# A minibinder against a phage tail collar protein

## The starting interface

The starting design was an 81-residue minibinder that set one strand and one helix against a phage tail collar domain-containing protein from Pseudomonadota. Every structure and binding effect described here was computed, and none was measured.

Target sequence: MAELYLGQIIQGGWNFAPAHTALCNGQLVPIQQNSALFALLGTTFGGNGVNNFALPDLRGRTPVHWGQGPGLSNYVIGQQAGVETETLLSTNLPAHNHSATFTSTSSFNASGVQPKASLQTPDNGTVLGHAVDLNQTGSAPAIYCPAGTATTIPLGGLNVAGTVTVGATGGNVPISTLQPYLAITFVITLTGIFPSRS

Starting binder sequence: DNLPDSVKVTLELGPDPDSDDPNILLLKITVEVVYKGKKQTFNYDFKLLKDQKDLDEEVIYLARIMARVSIRKAISDVKNQ

In silico complex, binder last:
């Protein structure tokens, strides 16, 4: 097997850093003991660049190739971003409607029993009554018109009341943005062949 | 204020004694920095491929980087005493 390149990031199934590698945990390492690696990485992943520099931190992160692909964002080496959860806001919801129920308690009433009607003209709050011939001529008065033949006025005693109930929805619980994942080990080589730039 | 009194860079390039592959070279860079009269020596090792293109340019590049790192370290060490 050929010797590995210095600064190579390797995936593994073990739960430790093999000899001559380090876990990609974002830790600071001294330049004195890792000078060749510092010549490659610099402070790309952090550190002060005088006595130390940082290794990549891949804990909980998915690697992305740096640069800009067609129609995609630009990524700079060492850049990190993203979130593990989101809370939906009203501005994030698709257009939608709520169901509403109207419950009427209204009725339109007329007196079905005595007392007999006593007024010839309506007034605020009067109701239809049992038709009566006030002059005692022996004939019941006509009090109805054929359908569709009259201009109407509102009668008292009709009250349309009710409630509109709008159902509650949503609980503002954060939504996970994590894709299905399997955690494995990432290490970086601390020794190896220095990669050529040309 | 941030200029060293002197910088000396020594390069040694030869076969890697820890490798059986003749295409692997060991470059040793020694940087001596004198700053405010104090001499400090820094040593660096690199494994290189013998057949890489522009090997001489890579060695010079590494020497320049390590000189810069050593100068900053030497100045920082004096200022932090």
């Amino acid at each position: 097997m050929a010797e590995l390149y210095l600064g190579q990031i390797i995936q593994g199934g073990w739960n430790f850093a093999p000899a001559h590698t380090a876990l990609c945990n974002g830790q600071l390492v001294p330049i004195q003991q890792n000078s060749a690696l510092f010549a490659l990485l610099g402070t790309t992943f952090g550190g002060n660049g005088v006595n130390n520099f940082a290794l990549p931190d891949l804990r909980g992160r998915t690697p992305v190739h740096w640069g800009q692909g067609p129609g995609l964002s630009n990524y700079v080496i060492g850049q990190q971003a993203g979130v593990e959860t989101e809370t939906l806001l009203s501005t994030n919801l698709p257009a939608h409607n709520h169901s509403a129920t109207f419950t009427s308690t209204s009725s339109f009433n007329a007196s079905g029993v005595q007392p007999k009607a006593s007024l010839q003209t309506p007034d605020n709050g009067t109701v239809l009554g049992h038709a009566v011939d006030l002059n005692q001529t022996g004939s019941a008065p006509a009090i109805y018109c054929p359908a569709g033949t009259a201009t109407t006025i509102p009668l008292g005693g009709l009250n349309v009341a009710g409630t509109v109930t709008v159902g509650a929805t949503g609980g503002n619980v954060p939504i996970s943005t994590l894709q299905p994942y399997l955690a494995i080990t990432f290490v970086i080589t601390l020794t190896g062949i220095f990669p050529s730039r040309s | 204020d941030n200029l060293p009194d002197s910088v000396k860079v020594t390069l040694e390039l030869g076969p890697d004694p820890d490798s059986d592959d003749p295409n692997i070279l060991l470059l040793k860079i020694t940087v001596e920095v004198v700053y405010k009269g104090k001499k400090q020596t820094f040593n660096y090792d690199f494994k290189l491929l013998k057949d890489q293109k522009d090997l001489d340019e890579e060695v010079i590049y590494l020497a320049r980087i390590m000189a810069r790192v050593s100068i900053r370290k030497a100045i920082s060490d004096v200022k932090n005493q």

The binder's third strand met the target's C-terminal tail, where binder Lys47 made a backbone hydrogen bond with target Phe194 and a salt bridge with target Glu3. Binder Phe46 spanned the tail and a short helical patch, touching target Phe194, Ala36 and Ala39. The binder's helix ran from Glu58 and Tyr61, both against target Arg197, to Val69 against target Phe38. This binder served as the first working design.

## The strand along the target's tail

Next to the working design, a design with phenylalanine in place of Leu49 was predicted to bind worse. This strand leucine had rested against target Ile193, a good match of two aliphatic side chains. The variant could not be placed reliably on the target, so crowding by the larger ring was only a possible explanation.

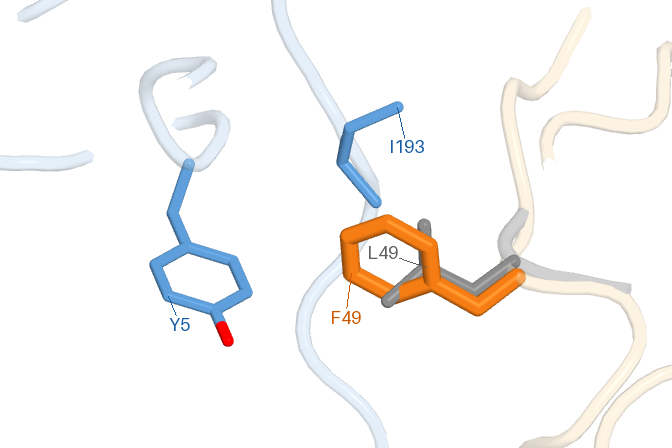
Phenylalanine in place of binder Leu49 near target Tyr5 and Ile193, with the old side chain gray, the new one orange and target residues blue. In every panel, a dashed line is a polar contact in that particular model; the text goes by what most predictions agree on, which may be fewer bonds.

A design with asparagine in place of both Tyr44 and Lys47, and tyrosine in place of Met66, bound worse in the prediction. On the strand, Tyr44 had touched target Ser35, while Lys47 had paired with target Glu3 and lain along Gly192 and Ile193. On the helix, Met66 had met target Ala39. Short, neutral asparagine cannot reproduce lysine's salt bridge, but no dependable complex emerged, and the loss could not be traced to one replacement.

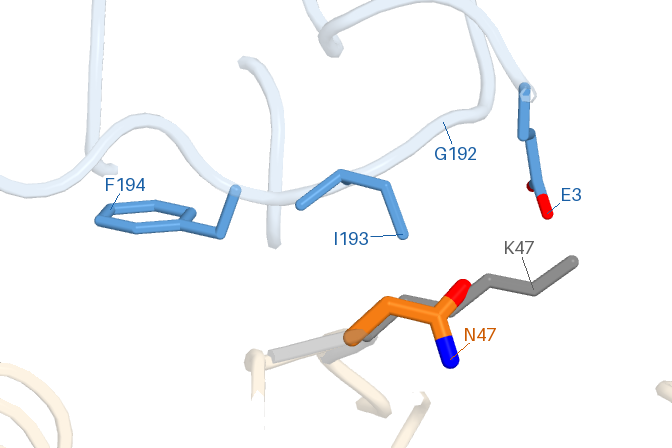
Asparagine in place of binder Lys47, laid onto the earlier design's pose beside target Glu3, Gly192, Ile193 and Phe194.

## The binder's helix

The predicted effect of tryptophan in place of Val69 was favorable. Valine had reached only target Phe38. Tryptophan kept that contact, extended to target Ile31 and formed a hydrogen bond to the backbone of target Gly49. The indole apparently suited this site by offering both a broad nonpolar face and an NH donor. This became the working design.

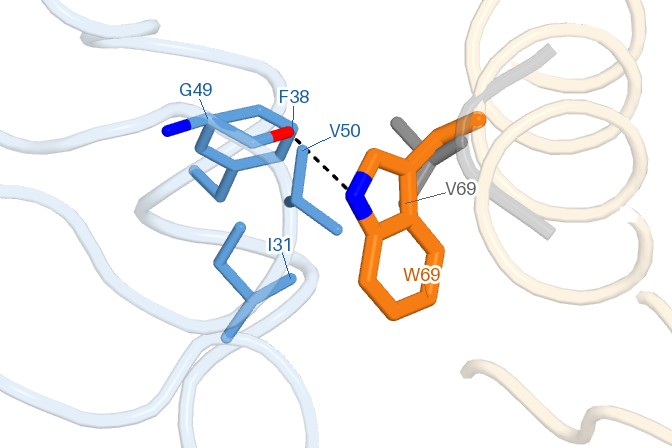
Tryptophan in place of binder Val69, with target Ile31, Phe38, Gly49 and Val50.

With valine in place of Leu49, lysine in place of Glu58 and alanine in place of Arg72, the binder was expected to grip the target far more loosely than the working design. Leu49 had covered target Ile193, and Glu58 had touched target Phe194 while pairing with Arg197. Arg72, further along the helix, had only skirted the target loop from Asn48 to Val50. The variant's binding geometry was uncertain, and the three effects could not be separated.

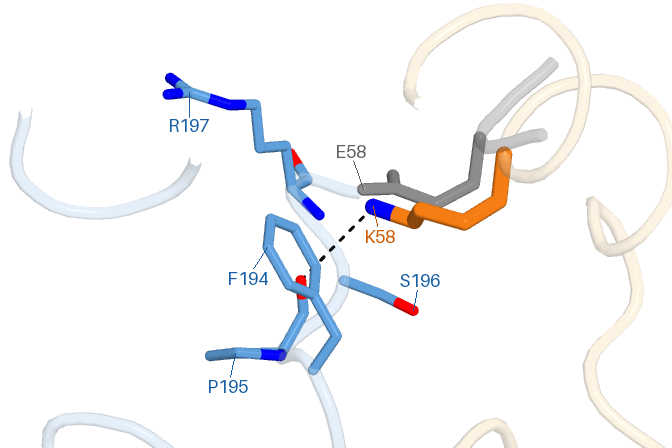
Lysine in place of binder Glu58, with target Phe194, Pro195, Ser196 and Arg197.

A design with lysine in place of Arg72 was modelled to associate about as readily as the working design. Lysine kept the positive charge and settled against target Val50, which arginine had only grazed. The closer contact brought no evident benefit, and Arg72 was retained.

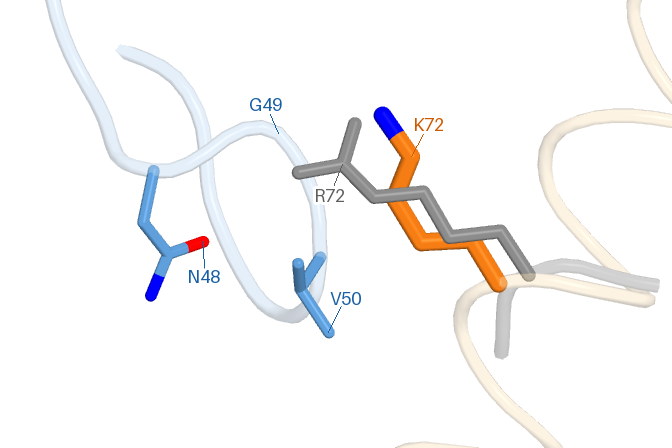
Lysine in place of binder Arg72, with target Asn48, Gly49 and Val50.

Compared with the working design, one with glutamine in place of Tyr61 and phenylalanine in place of Leu62 was predicted to bind far worse. Tyr61 had leaned on target Arg197 and hydrogen-bonded to it, and Leu62 had sat against target Phe194. Losing the tyrosine contacts or forcing a rigid ring into the leucine's space might have been responsible, but there was no trustworthy complex to distinguish these possibilities.

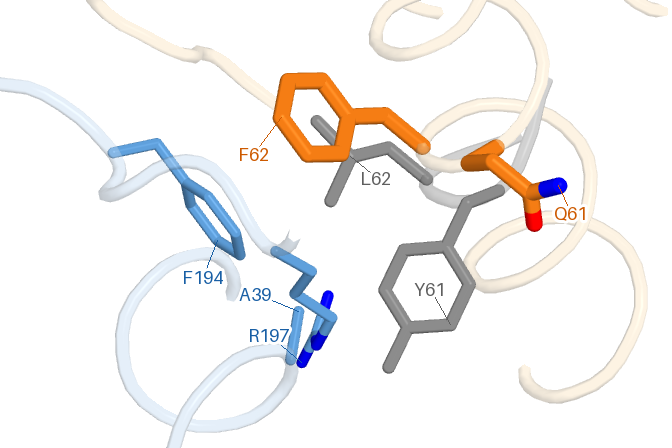
Glutamine in place of binder Tyr61 and phenylalanine in place of Leu62, with target Ala39, Phe194 and Arg197.

## The strand beside the target's helical patch

The design with phenylalanine in place of Tyr44 bound about as well as the working design in the calculation. The ring still lay against target Ser35, suggesting that the hydroxyl was dispensable. Elsewhere, binder Lys73 gained contact with target Val50, while binder Asp54 lost its hydrogen bond and packing with target Ser198. The replacement was not adopted.

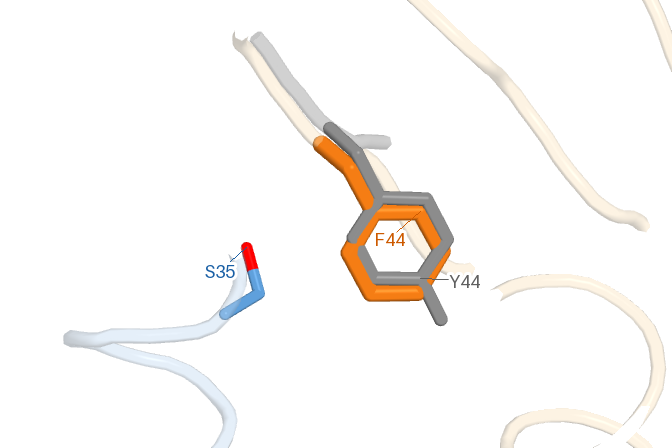
Phenylalanine in place of binder Tyr44, with target Ser35.

Methionine in place of Asp45 had essentially no predicted effect on binding. Both side chains made only glancing contact with target Ala36, so the added nonpolar surface probably had little to bury itself against. Asp45 stayed.

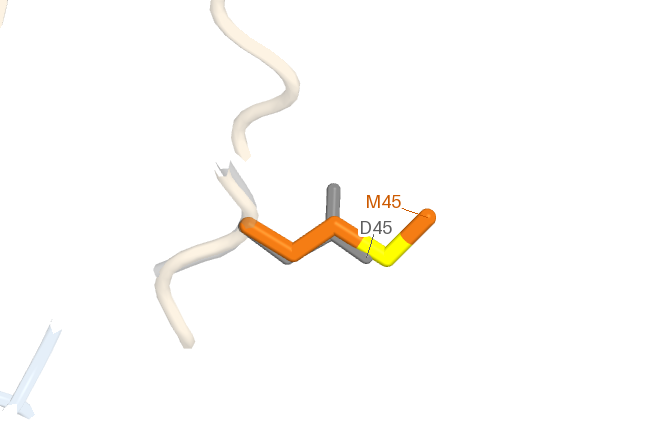
Methionine in place of binder Asp45, with no target residue near enough to be drawn.

## The shared face of strand and helix

Once phenylalanine stood in place of Leu49 and asparagine in place of both Glu58 and Met66, the predicted grip was far looser than that of the working design. Leu49 had contacted target Ile193, and Glu58 had engaged target Phe194 and Arg197. Met66 by then only brushed target Ser35 and Ala39. No reliable arrangement was found for the variant. Phe49 had been unfavorable alone and may have contributed again, although the asparagines' share was unknown.

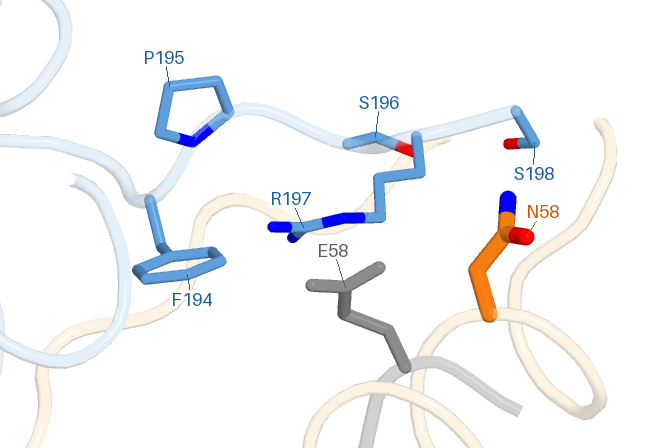
Asparagine in place of binder Glu58, laid onto the earlier design's pose beside target Phe194 through Ser198.

A design with tryptophan in place of Tyr44, tyrosine in place of Leu49 and valine in place of Trp69 was computed to associate far less readily. The original residues had met target Ser35, Ile193 and the Ile31–Phe38 surface, respectively, and the new contacts could not be established. Undoing the beneficial Trp69, with its hydrogen bond to target Gly49, and again putting a ring at position 49 were both plausible costs.

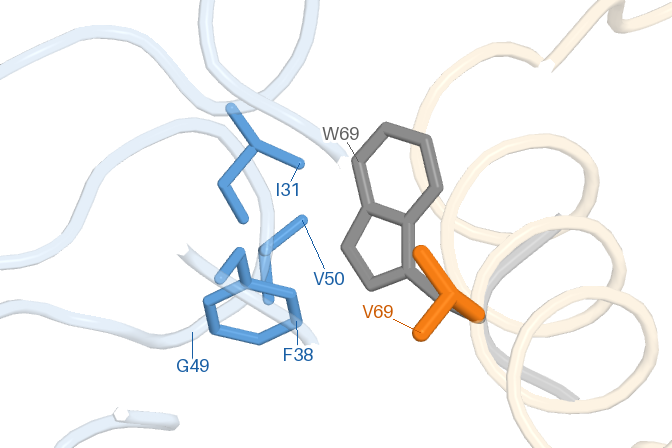
Valine in place of binder Trp69, with target Ile31, Phe38, Gly49 and Val50.

Next to the working design, one with phenylalanine in place of Asp21, glutamate in place of Leu48 and isoleucine in place of Ser76 was predicted to bind worse. Phe21, in a binder loop, newly reached target Met1, and Ile76 on the helix closed onto target Val50. On the strand, Leu48 had lightly touched target Ile193 and Phe194, whereas Glu48 grazed only Phe194. Binder Glu58 also lost its salt bridge with target Arg197. A charge beside the nonpolar part of the tail may have outweighed the new packing, but this was not tested separately.

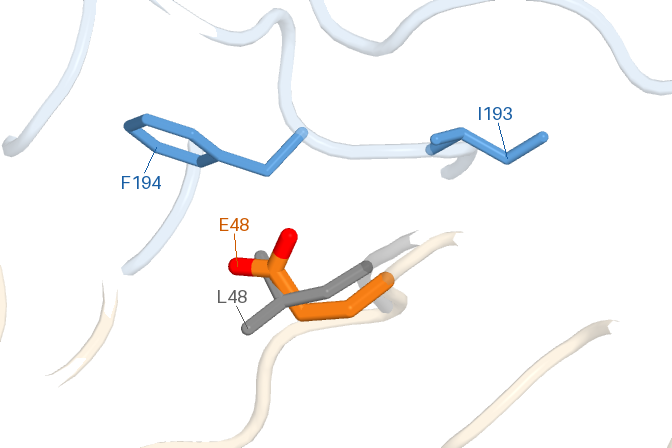
Glutamate in place of binder Leu48, with target Ile193 and Phe194.

The design with glycine in place of Asp45 bound about as well in the model and was not carried forward. Contact with target Ala36 remained marginal. Together with the methionine result, this suggested that the side chain at position 45 contributed little to binding.

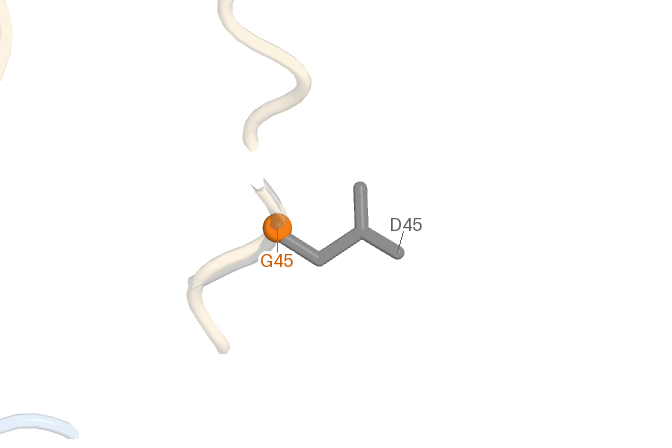
Glycine in place of binder Asp45, with no target residue close enough to show.

The combination of tryptophan in place of Phe42, phenylalanine in place of Tyr44 and lysine in place of Glu58 had a strongly favorable predicted effect. On the strand, Trp42 just reached target Gln32, where Phe42 had made no consistent contact, and Phe44 stayed on target Ser35. Lys58 gave up the salt bridge with target Arg197 but lay along Phe194 and Ser196 and hydrogen-bonded to the backbone of Pro195.

Binder Trp69 also spread onto target Gln32 and Val50, and binder Lys73 met Val50, while the binder's loop residues Gln52 and Asp54 drew away from target Ser196 and Ser198. The gain may have reflected this reseating. No single replacement could be credited: Phe44 had been neutral alone, Lys58 had appeared in a much poorer design, and Trp42 was never isolated. All three entered the working design.

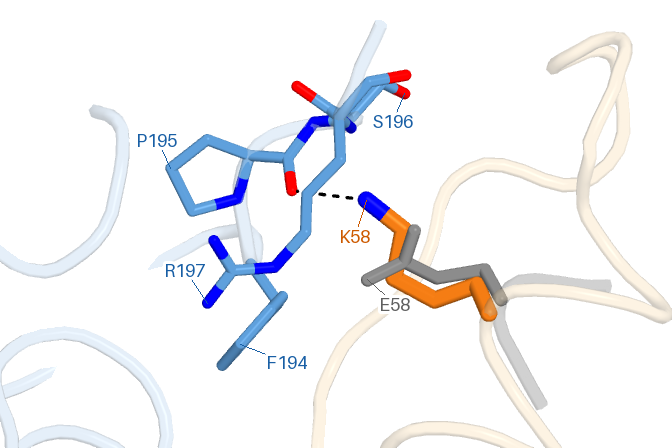
Lysine in place of binder Glu58, beside target Phe194 through Arg197.

With leucine in place of Phe46, isoleucine in place of Leu48 and phenylalanine in place of Lys58, the binder was expected to hold the target far more loosely than the new working design. Phe46 had bridged target Ala36, Ala39 and Phe194, whereas the smaller leucine reached only Ala36. Ile48 remained peripheral, like the leucine before it. Phe58 kept contact with target Phe194 and Ser196 but had no side-chain donor for Pro195. Binder Lys47 also slipped off target Ile193, and binder Trp69 off target Gln32. Thinner central packing and the missing hydrogen bond were both plausible causes.

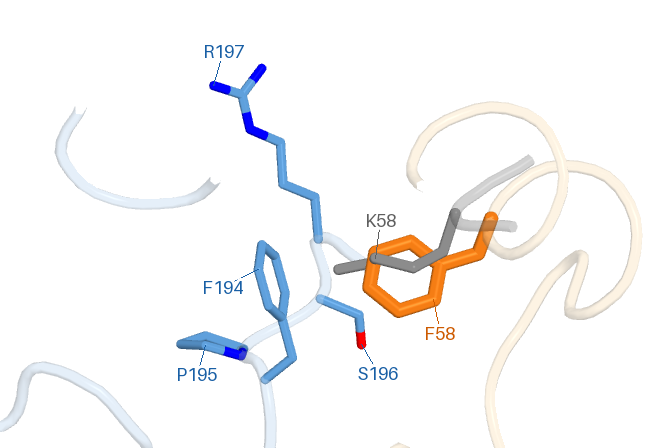
Phenylalanine in place of binder Lys58, with target Phe194, Pro195, Ser196 and Arg197.

## The helix between target Arg197 and Val50

A design with glutamate in place of Tyr61 and phenylalanine in place of Ser76 was predicted to associate more readily than the working design. Tyr61 by then only skimmed target Ala39 and Arg197, and glutamate formed a salt bridge with that arginine. Phe76 laid a nonpolar ring against target Val50, which serine had scarcely reached. Binder Lys58 lost its hydrogen bond to target Pro195 and sat near the like-charged Arg197. Either new contact, or both, could have outweighed that cost, and both replacements were kept.

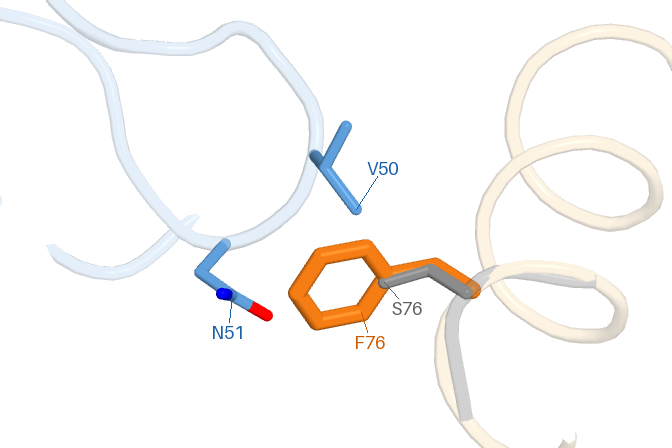
Phenylalanine in place of binder Ser76, with target Val50 and Asn51.

Against that working design, one with asparagine in place of Gln52, isoleucine in place of Lys58 and phenylalanine in place of Trp69 was computed to bind far worse. Asn52 hydrogen-bonded to target Ser196, which glutamine had only grazed. Ile58 kept contact with target Phe194, added Ser196 and removed the positive charge near Arg197. Phe69 still touched target Ile31, Phe38 and Val50 but lost Gln32 and the hydrogen bonds to the Gly49 and Val50 backbone. Loss of the indole was the most apparent cost, although the other replacements could not be excluded.

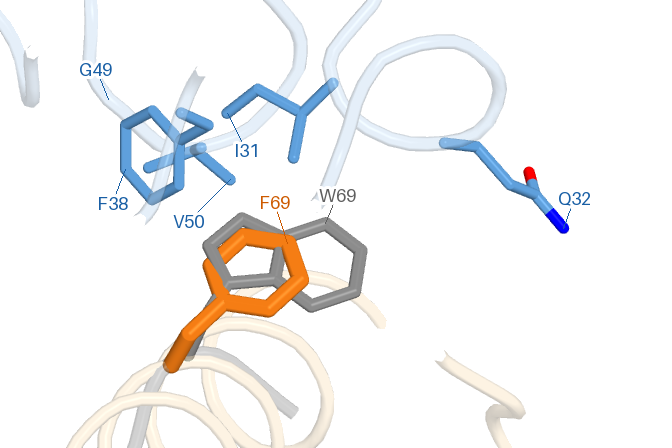
Phenylalanine in place of binder Trp69, with target Ile31, Gln32, Phe38, Gly49 and Val50.

## The whole interface

The best design overall carried Trp42, Phe44, Lys58, Glu61, Trp69 and Phe76. It was predicted to bind far better than the starting design, and its interface was modelled with confidence.

Final binder sequence: DNLPDSVKVTLELGPDPDSDDPNILLLKITVEVVYKGKKQTWNFDFKLLKDQKDLDEKVIELARIMARWSIRKAIFDVKNQ

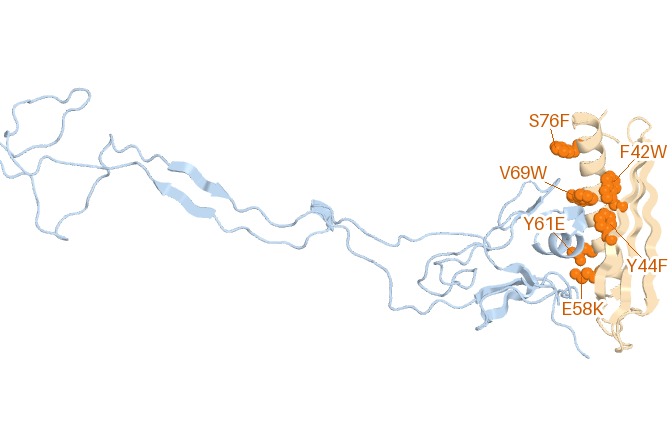
The final complex, with the target pale blue, the binder pale orange and side chains that differ from the start as orange spheres.

The predictions favored a binder that engaged the target's tail, helical patch and Val50 loop together. The clearest preference was for tryptophan at binder position 69, covering target Ile31 and Phe38 while hydrogen-bonding to the loop's backbone. At the tail, favored designs kept binder Phe46 and Leu62 against target Phe194, binder Leu49 against target Ile193, and binder Lys47 paired with target Glu3. Support came only from combinations for an acid at binder position 61 facing target Arg197, lysine at 58 along the tail, and aromatic rings at 42 and 76 against target Gln32 and Val50.

The predictions were indifferent to tyrosine or phenylalanine at binder position 44, arginine or lysine at 72, and the residues tried at 45. They disfavored phenylalanine at 49, and every design that replaced Leu49 fared worse. With less certainty, they also argued against shrinking Phe46 or Lys47, enlarging Leu62, placing an acid at 48, or exchanging Trp69 for a ring unable to donate a hydrogen bond.